# An antibody Fv against a HigA family antidote protein

A helical leucine, with an aspartate and a proline close by, gave this largely polar site a hydrophobic landmark. The target was an addiction module antidote protein of the HigA family from Desulfarculaceae, or possibly one domain of it.

Target sequence: MYQKETPHPMHPGHVLLDQYLLPQQETISRLARRMKVPQGMLQRVVNGESPLCRALAHKLAQHYDQPVDYWLRLQVRYDQ

Starting Fv: VH: EVKLQQSGAELVMPGASVKMSCKASGYTFKNSGMHWVKQRPGQGLEWIGAIYPRRGTLSYNQKFKGKATLTVDESSSTAYMQLSSLTSEDSAVYYCARYRLGLDYWGQGTTLTVSS VL: DIVMTQSQKFMSTSVGDRVSVTCKASQNIEGDLAWYQQKPGQSPKALIYSANTRDSGVPDRFTGSGSGTDFTLTISNVQSEDLAKYFCQQYHSKVLTFGGGTKLEIK

The two are predicted to dock like this:
């Protein structure tokens, strides 16, 4: 009997890293400066060590010109 | 676990070309850049260039343009570097390394010896 | 290209000591600095990224500090297995560059 594993949701910080930072060779320091957020806070989120909080979701939505709900829903899915 | 397995040592003649490989496992190959680094004794580490597999995006150190050619085969999760018009200056250990905000995993190195 | 300078090529120390390896960038690289350890006969191993963040499995006696142009790797309570060459490297630009390395010798 064969069963497929259901995909696990990625941490929002890993989505940010894989889909935004790495493809554009963006760095944590540069992104943190441009978004005016603490580098340590951004680093912990990118590492999957802290949740993507509402305040950061607003900064990301503004920086990448996306709905805030895009980022918030990633965190909600990860937490389920 | 992330692993980068490089091809074996090469002994080649001046003027020849060589193509070495770096097989990746333990992560999604297309999501990270693959970088290549040269190390000669006394010269330290020199960055050669990078390829980002998703789009084949390339960056080269100007010193290695025309010398090195970077490619990937996504189906086998393997990166390749071809070095052309070899001279004794090309004798070195060559590393592949995964880029995720710095070079977090390194291959074991491929030793290239160019003899007369 | 951003030039990375490690002014000390050799350092000697004793087990239990604290040593600092320095690295200077030719321009502001913010916190986009990594440190690598290369033991004799081995490939480099990642120690620090983003100037002060330890890679997984790296002992907490290795501490990175600095930003801008001046960076330091501090090794507290030096152990005999810390015999290695230490390299800094910037990834602020798309063209990556390394410092020349600092060889740490244990008396």
């Amino acid at each position: 009997m064969y069963q497929k594993e259901t995909p696990h949701p990625m941490h929002p910080g890993h989505v940010l890293l894989d889909q935004y930072l790495l493809p554009q060779q963006e760095t944590i320091s540069r992104l943190a400066r441009r978004m005016k957020v603490p580098q340590g806070m951004l680093q912990r989120v990118v590492n999957g060590e802290s949740p993507l909080c509402r305040a950061l979701a607003h900064k990301l939505a503004q920086h990448y010109d996306q709905p805030v709900d895009y980022w918030l829903r990633l965190q909600v899915r990860y937490d389920q | 676990e992330v692993k980068l397995q490089q091809s074996g040592a090469e002994l080649v003649m001046p003027g020849a070309s060589v193509k070495m490989s770096c097989k990746a496992s333990g992560y999604t190959f297309k999501n990270s850049g693959m970088h290549w680094v040269k190390q000669r004794p006394g010269q330290g580490l020199e960055w050669i260039g990078a390829i980002y597999p998703r789009r084949g995006t390339l960056s080269y150190n100007q010193k290695f343009k025309g010398k090195a050619t970077l490619t990937v085969d996504e189906s086998s999760s393997t990166a390749y570097m071809q070095l052309s018009s070899l001279t004794s200056e090309d004798s070195a250990v060559y590393y592949c390394a995964r880029y995720r905000l710095g070079l977090d995993y390194w291959g074991q190195g491929t030793t290239l010896t160019v003899s007369s | 290209d951003i030039v990375m300078t490690q002014s000390q090529k050799f350092m000697s120390t004793s087990v239990g000591d604290r040593v600092s390896v320095t690295c200077k960038a030719s321009q502001n690289i913010e916190g986009d600095l990594a440190w690598y350890q290369q033991k004799p006969g081995q490939s480099p191993k990642a120690l620090i990224y983003s100037a002060n963040t330890r890679d997984s499995g790296v002992p907490d006696r290795f501490t990175g500090s600095g930003s801008g142009t001046d960076f330091t790797l501090t090794i507290s309570n030096v152990q005999s297995e810390d015999l290695a060459k230490y390299f800094c490297q910037q990834y602020h630009s798309k063209v990556l560059t390394f410092g020349g390395g600092t060889k740490l010798e244990i008396k």

The structures, and every verdict on whether binding rose or fell, came from computation rather than measurement. Numbering runs sequentially along each chain, not by an antibody scheme. Binder residues are marked VH or VL, and all others belong to the target.

## 1. VL Gly31 to Tyr and VL Thr53 to Asn

With VL Gly31 to Tyr and VL Thr53 to Asn in place, the Fv was predicted to bind far better than the start, and it became the current lead. In CDR-L1, the tyrosine kept the glycine's backbone hydrogen bond to Ser29 and added packing against Gln39. In CDR-L2, the asparagine lay against Gln43, as the threonine had, and also hydrogen-bonded to Asn47. Either addition could have helped.

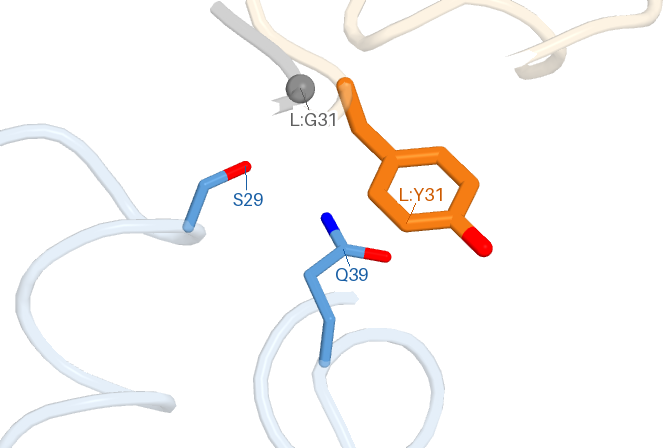
VL Gly31 to Tyr, with the old residue gray, the new one orange, and target Ser29 and Gln39 blue. In every panel, a dashed line is a polar contact in that particular model; the text goes by what most predictions agree on, which may be fewer bonds.

## 2. VH Tyr52 to Arg and VL Asn53 to Leu

VH Tyr52 to Arg with VL Asn53 to Leu sharply reduced predicted binding. The CDR-H2 tyrosine had rested on Leu22 and Pro23, and the asparagine had bonded to Asn47, which a leucine side chain cannot do. The candidate could not be placed reliably on the target, leaving each edit's share unknown.

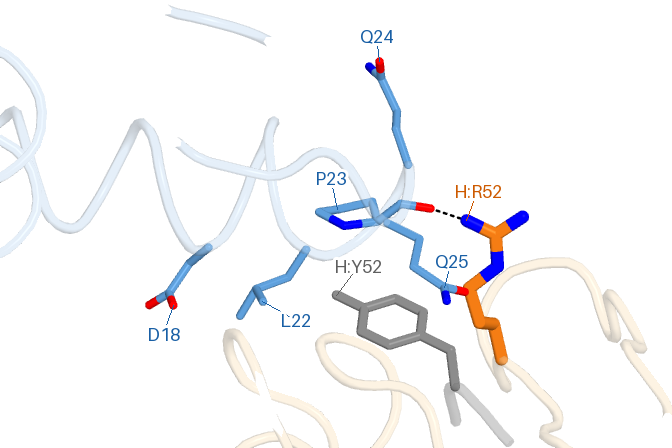
VH Tyr52 to Arg beside target Leu22 and Pro23.

## 3. VH Ser32 to Phe and VL Glu30 to Lys

VH Ser32 to Phe and VL Glu30 to Lys, placed in the current lead, shifted computed binding very unfavorably. The CDR-H1 serine had only grazed Leu22, whereas the CDR-L1 glutamate had touched Ser29 and formed a salt bridge with Arg33. No dependable complex emerged. A lysine facing that arginine was probably repelled, though the bulky phenylalanine may also have hurt.

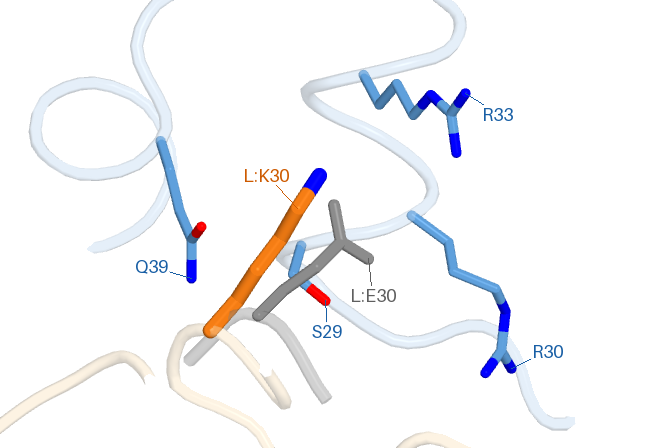
VL Glu30 to Lys near target Ser29, Arg30 and Arg33.

## 4. VH Tyr52 to Gln and VH Arg100 to Pro

With VH Tyr52 to Gln and VH Arg100 to Pro, the Fv was expected to bind far worse. The CDR-H3 arginine had paired with Asp18 and leaned on Leu22, which the tyrosine ring also covered. Proline carries no charge and constrains the backbone, so it may have disrupted the loop, but the model was too uncertain to show this.

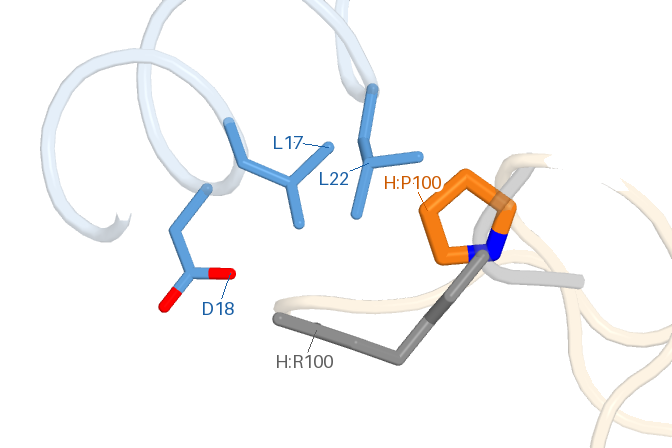
VH Arg100 to Pro, laid onto the earlier design's pose, with target Leu17, Asp18 and Leu22.

## 5. VH Tyr99 to Val and VH Leu101 to Arg

VH Tyr99 to Val plus VH Leu101 to Arg greatly weakened modelled binding. Both sat in CDR-H3, the tyrosine against Leu22 and the leucine against Leu17 and Ile28. The new contacts could not be trusted, but a shorter side chain and an added charge both seemed poor matches for this hydrophobic patch.

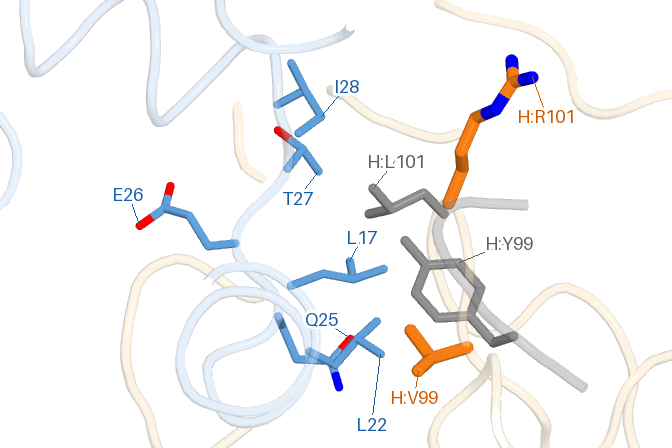
VH Tyr99 to Val and VH Leu101 to Arg, with target Leu17, Leu22 and Ile28.

## 6. VH Tyr52 to Glu and VL Asp32 to Pro

Introducing VH Tyr52 to Glu and VL Asp32 to Pro moved predicted binding steeply downward, with no convincing bound arrangement. The CDR-L1 aspartate had sat against Thr27 and hydrogen-bonded to both Thr27 and Ser29. Proline could not supply those side-chain bonds, while glutamate brought a charge where the ring had met Leu22 and Pro23. Either might have explained the loss.

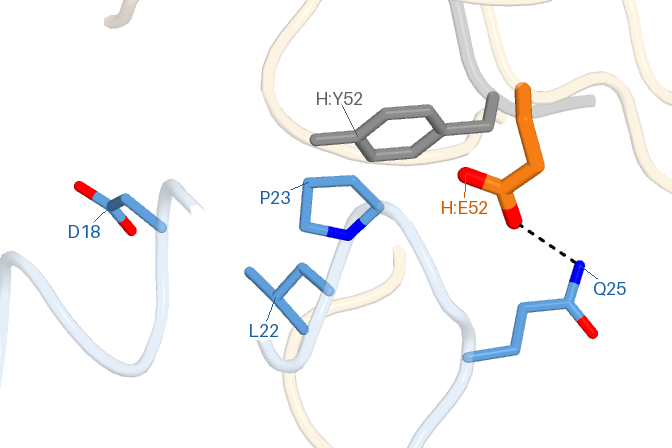
VH Tyr52 to Glu near target Asp18, Leu22 and Pro23.

## 7. VL Asp32 to Asn

With only VL Asp32 to Asn, the Fv was predicted to bind far worse. Asparagine is nearly the same size, yet the complex was no longer well defined. I inferred that the hydroxyls of Thr27 and Ser29 favored a charged carboxylate with two accepting oxygens over a neutral amide with one.

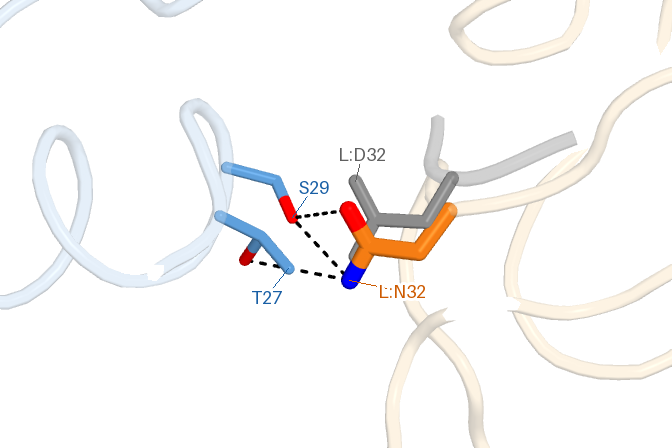
VL Asp32 to Asn with target Thr27 and Ser29.

## 8. VH Tyr52 to Lys

In this binder, VH Tyr52 to Lys boosted computed binding, and the candidate became the current lead. Ring packing on Leu22 and Pro23 gave way to a hydrogen bond with the Pro23 backbone. Carbonyls near a helix end often lack partners, and the flexible lysine plausibly suited this one. Arginine might have done likewise, but it had been tried only alongside another edit.

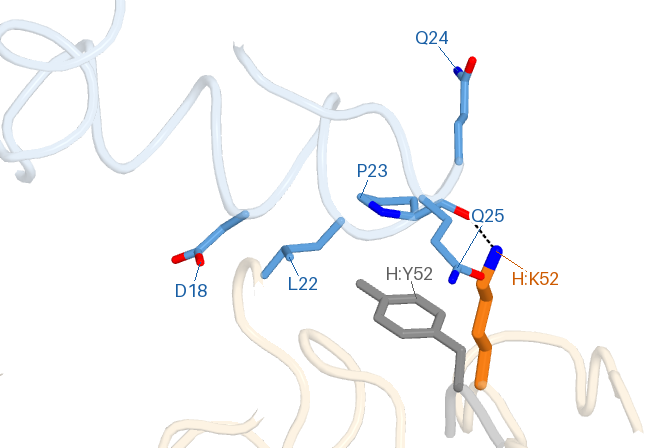
VH Tyr52 to Lys beside target Leu22, Pro23 and Gln24.

## 9. VL Glu30 to Lys and VL Ser93 to Asn

VL Glu30 to Lys and VL Ser93 to Asn, added to the current lead, lowered expected binding severely. The CDR-L3 serine had merely brushed Gln25, while the glutamate had held Arg33. The candidate's placement was unreliable, but a second large loss with this charge reversal pointed toward the salt bridge without isolating it.

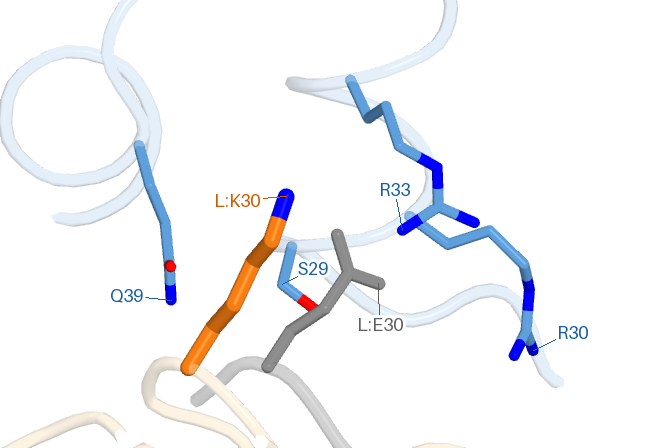
VL Glu30 to Lys with target Ser29 and Arg33.

## 10. VH Leu101 to Val

With VH Leu101 to Val, modelled binding was far weaker. The leucine had spanned Leu17 and Ile28, whereas valine, one carbon shorter, reached only Ile28. Hydrophobic character alone was apparently insufficient here.

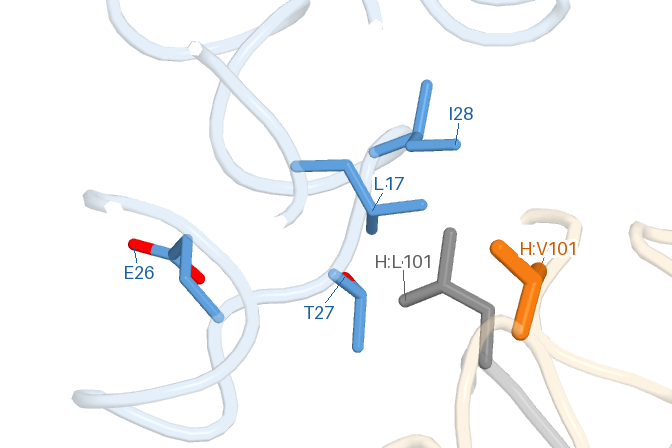
VH Leu101 to Val with target Leu17 and Ile28.

## 11. VH Tyr27 to Ser and VL Tyr49 to Ser

VH Tyr27 to Ser together with VL Tyr49 to Ser improved predicted binding, and both were carried into the current lead. The VH position, in CDR-H1, made no lasting target contact before or after. The VL framework tyrosine had touched and hydrogen-bonded to Asn47, and the serine gave that up. The contacts did not explain the gain.

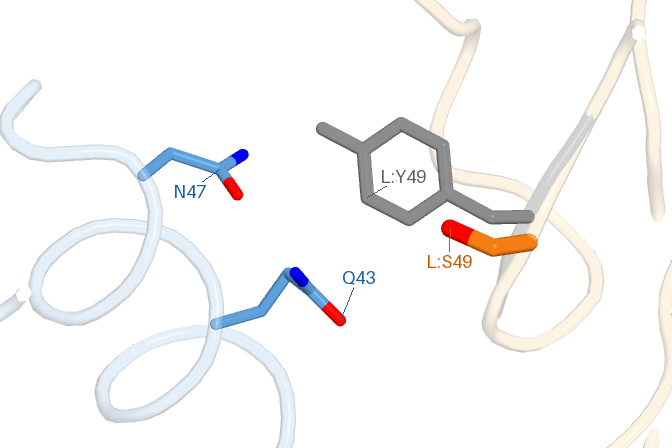
VL Tyr49 to Ser near target Gln43 and Asn47.

## 12. VH Lys52 to Gln and VL Ser50 to Trp

Placing VH Lys52 to Gln and VL Ser50 to Trp in the current lead made computed binding much poorer. The lysine had bonded to the Pro23 backbone and the CDR-L2 serine to Gln43. Tryptophan may have been too large, or glutamine too short, but there was no trustworthy complex to settle it.

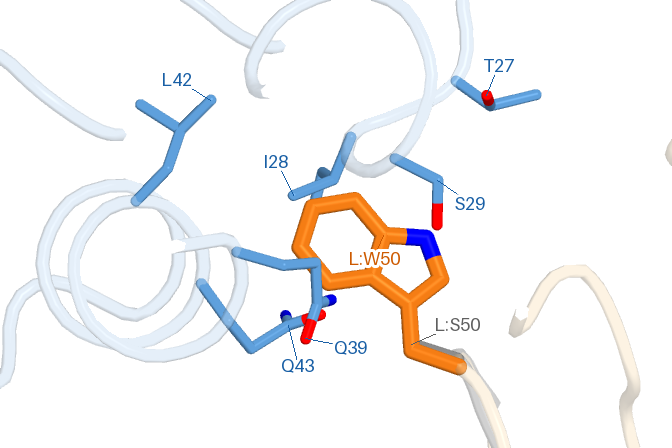
VL Ser50 to Trp, laid onto the earlier design's pose, near target Gln39, Leu42 and Gln43.

## 13. VH Leu101 to Trp and VL Tyr31 to His

Carrying VH Leu101 to Trp and VL Tyr31 to His, the Fv was expected to bind far worse. The tryptophan retained Leu17 and Ile28 and also reached Leu21. The histidine preserved the backbone bond to Ser29 and the packing against Gln39. These contacts did not account for the loss, although fitting the large indole may have introduced strain.

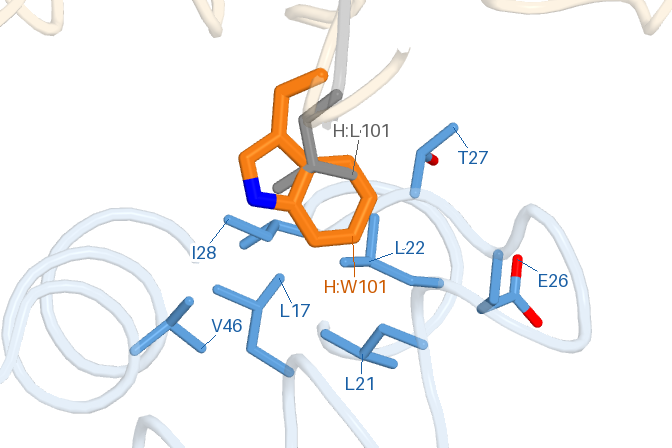
VH Leu101 to Trp among target Leu17, Leu21 and Ile28.

## 14. VH Lys52 to Tyr

Reverting VH Lys52 to Tyr cut predicted binding sharply. The ring returned to Leu22 and Pro23, the bond to the Pro23 backbone disappeared, and the Fv shifted on the target. As in candidate 8, the hydrogen bond seemed worth more than the packing.

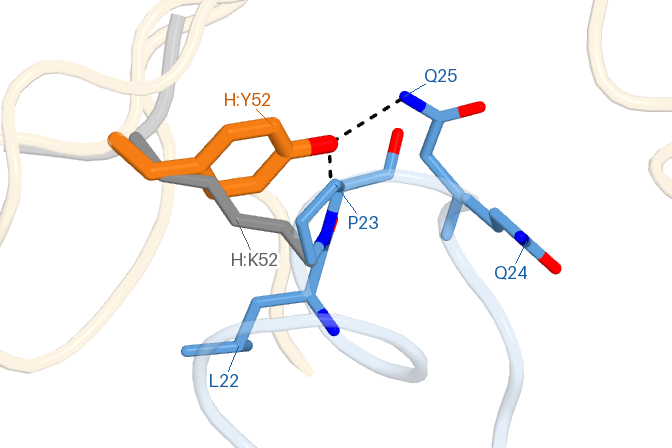
VH Lys52 to Tyr, with the old binder laid onto the new pose, beside target Leu22 and Pro23.

## 15. VH Asn31 to Leu and VL Tyr91 to Thr

VH Asn31 to Leu and VL Tyr91 to Thr shifted modelled binding unfavorably. In CDR-H1, the leucine still touched Asp18 but lost the asparagine's bond to its backbone. In CDR-L3, the threonine scarcely reached Thr27, where the ring had rested.

Elsewhere, VH Lys52 gained a bond to the Leu22 backbone and VH Arg100 met Leu17, while VH Tyr99 left Gln25 and VL His92 lost its backbone bond to Arg30. The cost could not be assigned to either edit.

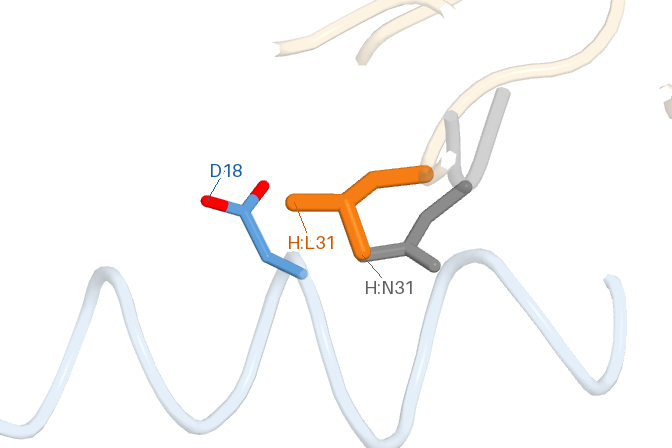
VH Asn31 to Leu with target Asp18.

## 16. VL Asn53 to Thr

With VL Asn53 to Thr, the Fv was predicted to bind far worse. The asparagine had packed against Gln43 and bonded to Asn47, while the shorter threonine only skimmed both. This single reversion suggested that the amide's reach mattered and had contributed to the gain in candidate 1.

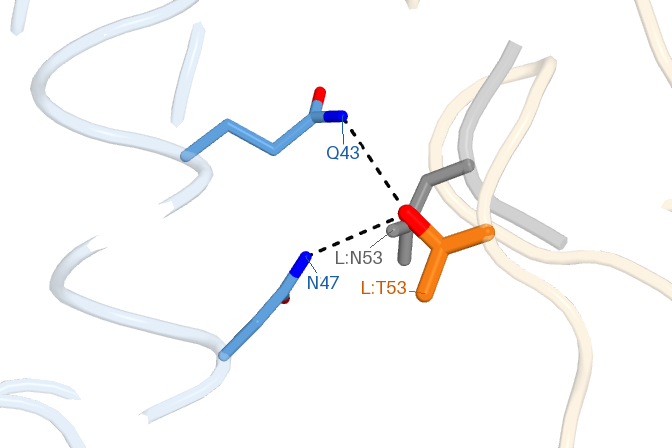
VL Asn53 to Thr with target Gln43 and Asn47.

## The final design and the target's preferences

Candidate 11 was the best overall, with a confidently modelled interface and far better predicted binding than the start. It carried VH Tyr27 to Ser, VH Tyr52 to Lys, VL Gly31 to Tyr, VL Tyr49 to Ser and VL Thr53 to Asn.

Final Fv: VH: EVKLQQSGAELVMPGASVKMSCKASGSTFKNSGMHWVKQRPGQGLEWIGAIKPRRGTLSYNQKFKGKATLTVDESSSTAYMQLSSLTSEDSAVYYCARYRLGLDYWGQGTTLTVSS VL: DIVMTQSQKFMSTSVGDRVSVTCKASQNIEYDLAWYQQKPGQSPKALISSANNRDSGVPDRFTGSGSGTDFTLTISNVQSEDLAKYFCQQYHSKVLTFGGGTKLEIK

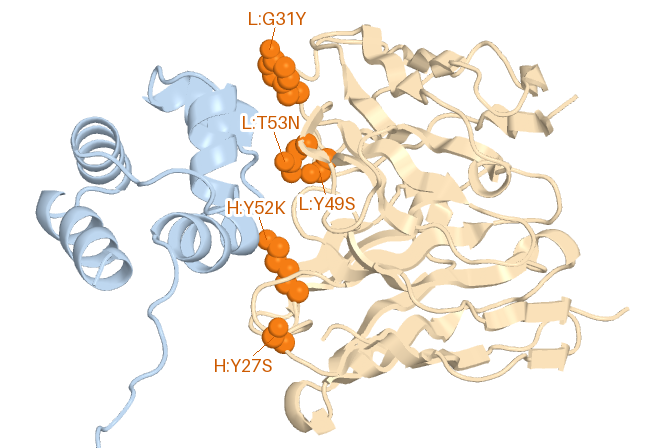
The whole final complex, with the target pale blue, the binder pale orange and side chains that differ from the start as orange spheres.

The predictions most clearly favored four side chains, each tested by a single edit. VH Leu101 supplied a medium-sized aliphatic group spanning Leu17 and Ile28, and VL Asp32 a carboxylate for Thr27 and Ser29. VH Lys52 offered a long hydrogen-bond donor to the Pro23 backbone, and VL Asn53 an amide reaching Gln43 and Asn47.

Paired edits gave less certain support to complementary charges, with VL Glu30 facing Arg33 and VH Arg100 facing Asp18. The same caution applied to aromatic packing from VH Tyr99, VL Tyr31 and VL Tyr91, and to hydrogen bonds from the small polar VH Asn31 and VL Ser50.

The predictions argued against neutralizing or reversing the CDR-L1 acids, shortening VH Leu101 or VL Asn53, and trading VH Lys52 for tyrosine. More tentatively, they disfavored proline at contact positions, a charge against the hydrophobic patch, and tryptophan where a smaller side chain already fitted.